Q: The target is ribonuclease VapC from Halorubraceae: MKVLDATFLIDYGNEVDAAAKYLLDHSDEQFCIPAPVYTEYLLGTVHSNASTDIDAARAELSWADVIETDESTAVRAAELGDEIGPEGPELTAIDGLVAAVADELNATLVSRDNDLTHAAAREVLAVDDYRA

The starting nanobody, numbered sequentially along its chain, is: QVQLVESGGGLVQPGGSLRLSCAASGFTFEDYLMYWVRQAPGKGPEWLSHMISEEVPGKYTDSVKGRFTISRDNAKNTLYLQMNSLKPDDTAVYYCVARPIGRASLLYWGQGTQVTVSS

Here is the predicted structure of the unmutated complex.
């Protein structure tokens, strides 16, 4: 099971070969997208077009499950930030929620983000950098 | 040249069953995300089901969940839709659609097969 972050979906939407290869190489696995990351993808298509077909944008990601986030997800995000510690990266709100979803699902987080791929974050989370 | 050819449509009574097939050629079938889409007269397309691989269970829209089953046979380059407990509201043209895995904007459509559910 893989959890995708905003950096992955940005590269997917831009037709970047590394993201495409990762999806192809792991097509036998379940892919999950946290709701805040899904929101950023949809808003990105709205801002890029004079007239937006939201149903078409949703179809572009239909191969993945969208995971809801709630109060427990937010608390878990803060706990993970504390576990990473003061010498590790400071996670943004969205990175924290993504990490929490991956942790709750016992999934591997897929990212090229410098904070989520940082050694201190990798001590707490299973992370695949799809550019490697 | 990419080709998708649907078959198995027809006239069926309410409560009946049909199995649709989509024969694919001109591409590496296992590298493609496969969909079933239907369009009833005067309505927009409805994306019913998709399957990324043989190993991952298919996904379904609520209107067909529990009644329809998507499957694929990569060795035969064929996508299937088993349709059970058919209702008049299932009357539509059914399309096989293919998207290369990892590509957001590229789609290939079949010509469709008619399914008519009536007494």
């Amino acid at each position: 099971m893989k959890v995708l972050d905003a950096t992955f979906l940005i590269d997917y939407g831009n037709e970047v070969d590394a993201a495409a290869k990762y999806l192809l190489d792991h097509s036998d696995e379940q892919f999950c997208i946290p709701a805040p990351v899904y929101t950023e993808y949809l808003l990105g298509t709205v801002h890029s077009n004079a007239s937006t077909d939201i149903d078409a944008a949703r179809a572009e990601l239909s191969w993945a499950d969208v995971i809801e986030t709630d109060e427990s997800t937010a608390v878990r995000a803060a706990e993970l930030g504390d576990e990473i510690g003061p010498e590790g990266p400071e996670l943004t709100a969205i990175d924290g929620l993504v990490a929490a979803v991956a942790d709750e699902l016992n999934a591997t987080l897929v990212s090229r983000d410098n904070d989520l791929t940082h050694a201190a974050a990798r001590e707490v989370l299973a992370v695949d950098d799809y550019r490697a | 040249q990419v080709q998708l050819v649907e078959s198995g449509g027809g006239l069926v009574q309410p409560g009946g069953s049909l199995r649709l097939s989509c024969a694919a050629s001109g591409f590496t079938f296992e590298d493609y995300l496969m969909y079933w889409v239907r369009q009833a007269p005067g309505k927009g397309p409805e994306w019913l089901s998709h399957m990324i691989s043989e190993e991952v269970p298919g996904k379904y829209t609520d209107s067909v969940k529990g009644r329809f089953t998507i499957s694929r046979d990569n060795a035969k380059n064929t996508l299937y839709l088993q349709m059970n407990s058919l209702k008049p509201d299932d009357t539509a043209v059914y399309y096989c659609v293919a998207r290369p895995i990892g590509r957001a904007s590229l789609l290939y459509w079949g010509q469709g097969t008619q399914v008519t559910v009536s007494s």

All structures and outcomes here are computed predictions, with no lab measurement behind them.

What does H50W do? In the binder's CDR2, H50 lies against target S62 and W63 and hydrogen-bonds to the S62 backbone.

A: It is predicted to boost binding and is carried forward. W50 keeps the hydrogen bond and the packing with S62, though not the contact with W63. The larger ring may cover this loop better, but the contacts alone don't explain the gain.

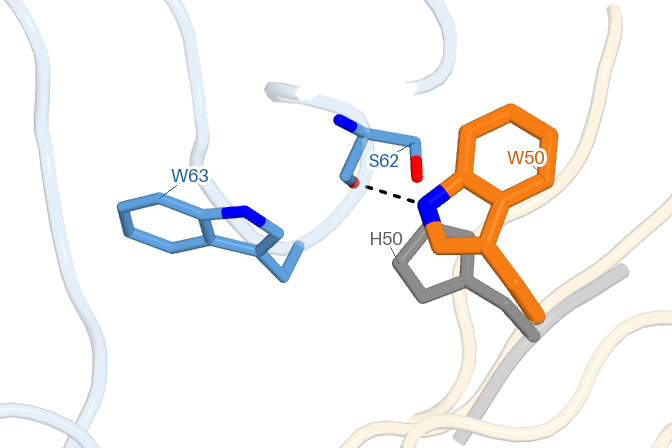
H50W near target S62 and W63, with the old side chain gray, the new one orange and target residues blue. These views use one predicted model apiece and draw its polar contacts as dashes; the text counts only contacts that most of the models share.

Q: What about I52H, also in CDR2? I52 rests against target S27.

A: The variant is a far poorer predicted binder than the best design so far, and no reliable binding arrangement emerges. A polar ring probably fits badly where the branched hydrocarbon sat, near target F31 and W63.

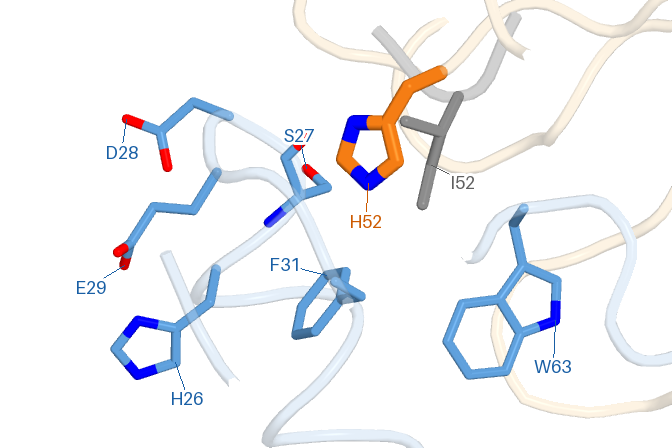
I52H, overlaid on the earlier pose, near target S27, F31 and W63.

Q: In CDR3, I101 contacts L23 and L24 on a target helix. How does I101S fare?

A: It is predicted to diminish binding sharply, leaving the nanobody's placement uncertain. Serine is small and polar, so it likely fails to cover the two leucines.

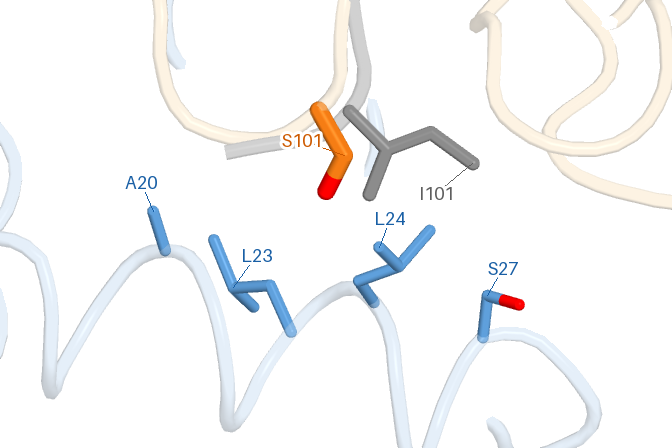
I101S, overlaid on the earlier pose, near target L23 and L24.

Q: CDR3's R103 forms salt bridges with target E15 and D17 and a hydrogen bond to the E15 backbone. What happens with R103V?

A: The result is a much poorer predicted binder with no dependable pose. Valine lacks both arginine's charge and its reach, and either loss could matter.

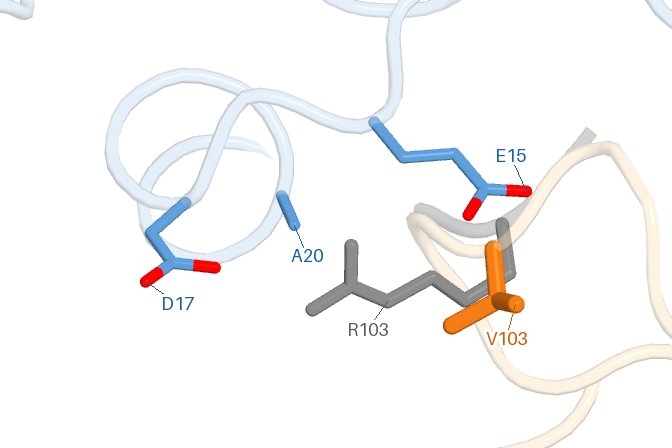
R103V beside target E15, D17 and A20.

Q: And R103S, replacing that same link to E15 and D17?

A: This too is predicted to diminish binding greatly. S103 only grazes target Y12 and E15. The binder also loses I52's contact with S27, A104's with E60 and S105's backbone hydrogen bond to E15. With both a polar and a nonpolar replacement faring badly, small size may be the shared problem.

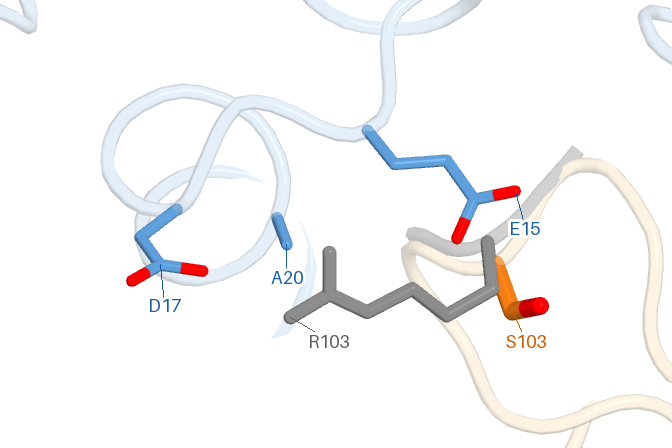
R103S beside target E15, D17 and A20.

Q: Y35 in CDR1 hydrogen-bonds to target S62 and the backbone of A59. What does Y35K do?

A: It makes a far poorer predicted binder, whose position on the target is unclear. Swapping a ring for a flexible, charged chain may disturb the packing of the binding face.

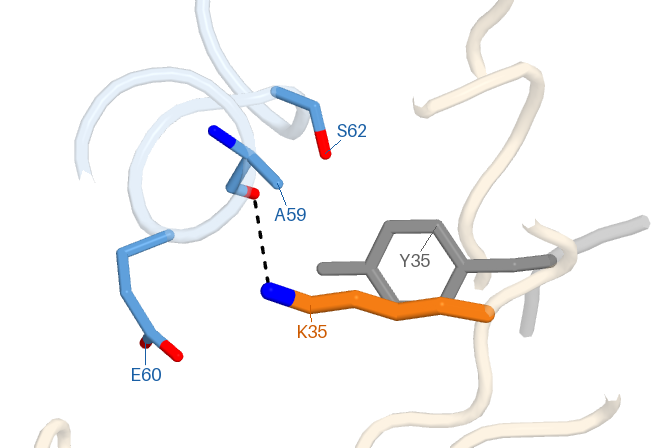
Y35K near target A59, E60 and S62.

Q: How about A104K in CDR3? A104 touches target Y12 and E60, and its backbone hydrogen-bonds to E15.

A: This is a better predicted binder and becomes the best design so far. K104 lies along Y12, G13 and E60, hydrogen-bonds to the G13 backbone and forms a salt bridge with E60. Binder K59 gains contact with W63 and R103 with A20, while Y35's hydrogen bonds and W47's contact with A59 disappear. Lysine probably suits this acidic site because its stem can pack while its tip pairs with the glutamate.

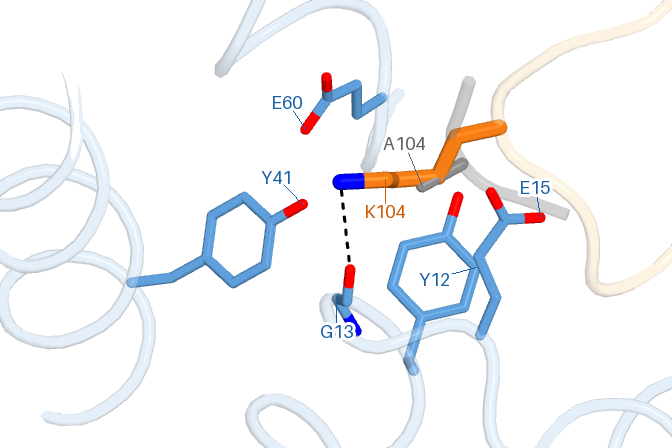
A104K among target Y12, G13, E15 and E60.

Q: What comes of D31V/K59Y/R103S? CDR1's D31 touches target L24. CDR2's K59 contacts W63 and A64 and pairs with D65, while R103 engages E15, D17 and A20.

A: Together they are predicted to diminish binding severely, and no trustworthy pose is found. Two salt-bridging side chains go at once. R103S is very damaging alone in an earlier design, so the other two edits can't be judged from this.

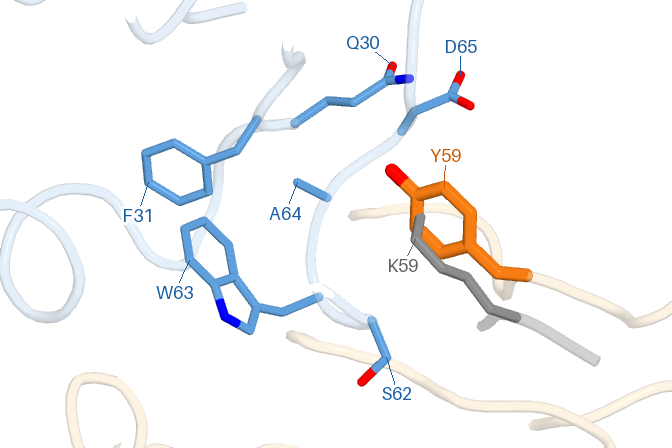
K59Y, one of this variant's edits, near target W63, A64 and D65.

Q: What about K104Y, given K104's contacts with target Y12 and G13 and its salt bridge to E60?

A: The variant is a much poorer predicted binder. Y104 keeps the packing and the G13 hydrogen bond and also touches E15, and binder S105 gains a hydrogen bond to E15. But the salt bridge is gone, as is I52's contact with F31. Bulk apparently cannot stand in for charge here. Since even alanine is tolerated, the rigid ring may also crowd the site.

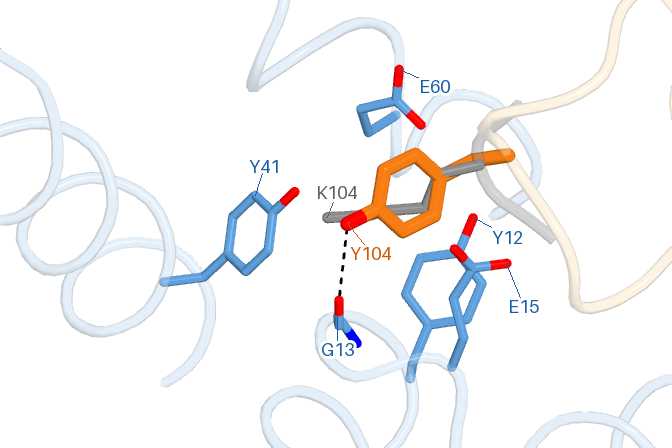
K104Y among target Y12, G13, E15 and E60.

Q: How does D31T/L33H/S53V do? In CDR1, D31 touches target L24 and L33 touches W63. In CDR2, S53 hydrogen-bonds to the S27 backbone.

A: The combination is predicted to diminish binding by a wide margin. T31 and H33 keep the same partners, but V53 has no hydroxyl and only brushes S27. Binder I52 loses S27 and F31, and E55 loses D28, although Y35 and W47 regain their contacts. CDR2 seems to loosen its hold, but no single edit can be blamed.

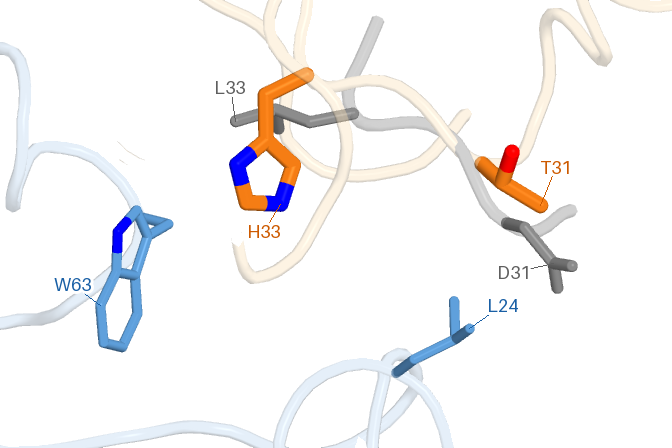
L33H and D31T beside target W63 and L24.

Q: P100 in CDR3 has no consistent contact with the target. What does P100H change?

A: Predicted binding stays about the same, so the edit is not kept. H100 reaches target L24, and binder Y35 and S105 gain hydrogen bonds to S62 and E15, respectively. Meanwhile K59 loses W63 and A64, and R103 loses A20. These changes may cancel out.

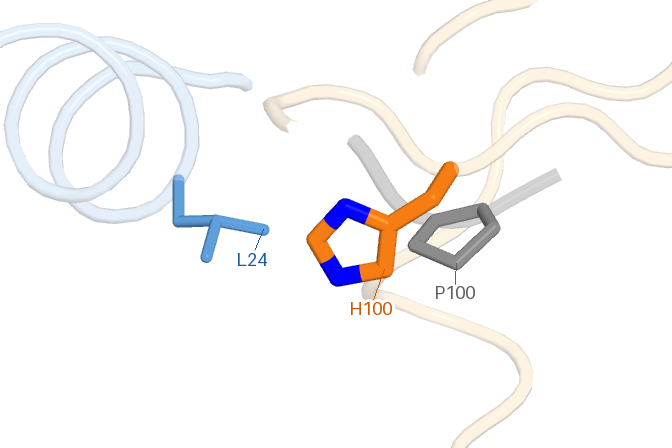
P100H beside target L24.

Q: And K59L? K59 lies against target W63 and A64 and makes a salt bridge with D65.

A: That gives a far poorer predicted binder, docked in a different way, with L59 against target A20, L23 and L24. The lysine may help set the orientation, whereas leucine could favor a competing hydrophobic contact.

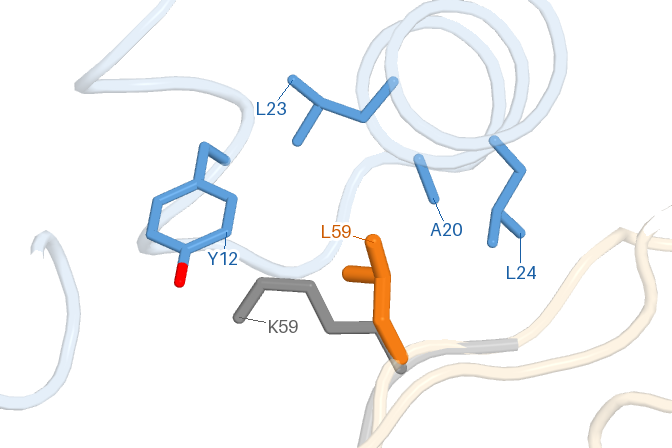
K59L near target A20, L23 and L24, with the old binder overlaid on the new pose.

Q: What happens with L33I/P100H/R103F? L33 touches target W63 and P100 has no regular partner. R103 pairs with D17, touches A20 and hydrogen-bonds to the E15 backbone.

A: This set is predicted to boost binding, and all three edits are carried forward. I33 still meets W63, H100 meets L24, and F103 lies against E15 and A20. Binder Y35 regains its bond to S62, I52 reaches W63 and R99 reaches E60. K59 loses W63 and A64, and K104 loses its bond to G13.

P100H alone makes little difference, and neither other edit is isolated, so the credit is shared. Still, position 103 can evidently do without a charge in this setting. A large ring may cover surface that valine and serine cannot.

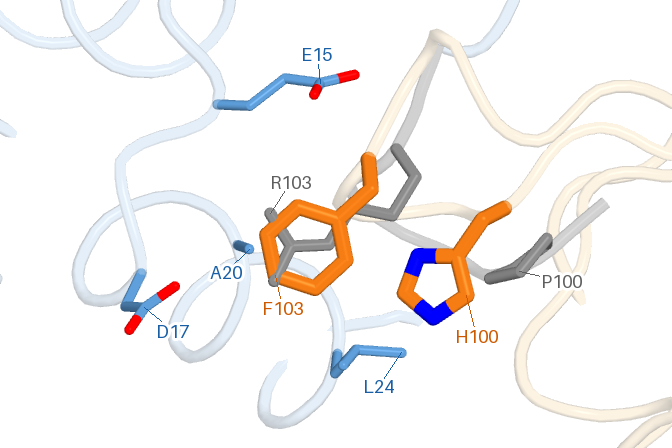
R103F and P100H near target E15, D17, A20 and L24.

Q: G102 in CDR3 makes only glancing contact with target Y12, A20 and L23. What does G102F do?

A: It is predicted to diminish binding substantially. F102 touches target Y12, E15, V16, A19, A20 and L23, but binder F103 loses A20 and I52 loses S27. The ring probably wedges into a tight space and displaces its neighbors, and the loop may also need glycine's flexibility.

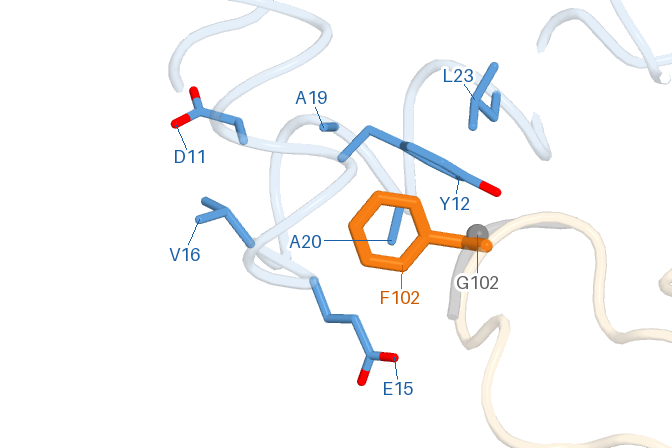
G102F among target Y12, E15, V16, A19, A20 and L23.

Q: How about Y35H, where Y35 again hydrogen-bonds to target S62 and the A59 backbone?

A: Predicted binding is essentially unchanged, and Y35 stays. H35 makes only faint contact with S62, so the hydrogen bonds look dispensable. Lysine's poor showing here more likely reflects its charge or lack of a ring.

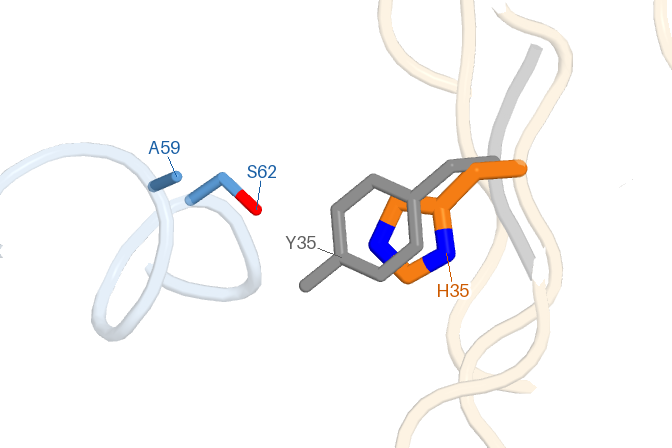
Y35H near target A59 and S62.

Q: Which design is best overall?

A: The one carrying L33I/H50W/P100H/R103F/A104K, a far better predicted binder than the start, with a confidently modelled interface: QVQLVESGGGLVQPGGSLRLSCAASGFTFEDYIMYWVRQAPGKGPEWLSWMISEEVPGKYTDSVKGRFTISRDNAKNTLYLQMNSLKPDDTAVYYCVARHIGFKSLLYWGQGTQVTVSS

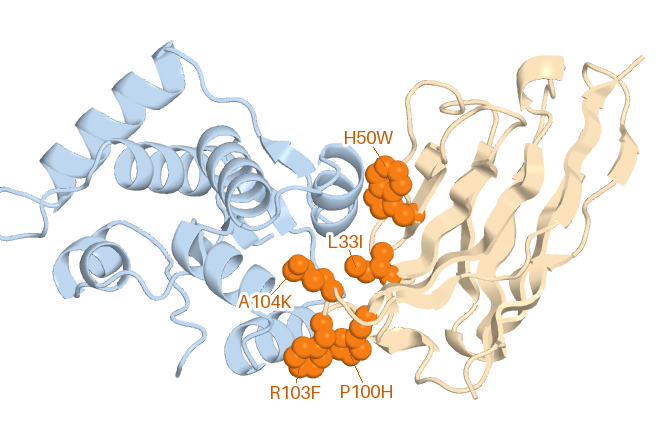
The final complex, with the target pale blue, the binder pale orange and side chains that differ from the start as orange spheres.

Q: What does this target want from a binder?

A: In CDR3, the predictions favor hydrophobic I101 against target L23 and L24, glycine at 102, and lysine at 104 to pair with E60. Position 103 appears to need a large side chain near E15 and A20, either arginine or, as in the final combination, phenylalanine.

In CDR2, they favor tryptophan at 50 against target S62, isoleucine at 52 among S27, F31 and W63, and keeping K59. Binder S53's hydrogen bond to S27 and an aliphatic residue at 33 against W63 are plausible supports, though neither is examined alone. Position 35 accepts tyrosine or histidine, and 100 accepts proline or histidine.

They argue against small residues at 103, serine at 101, histidine at 52, lysine at 35, leucine at 59, and bulky rings at 102 or 104. Touching more of the target does not by itself improve predicted binding.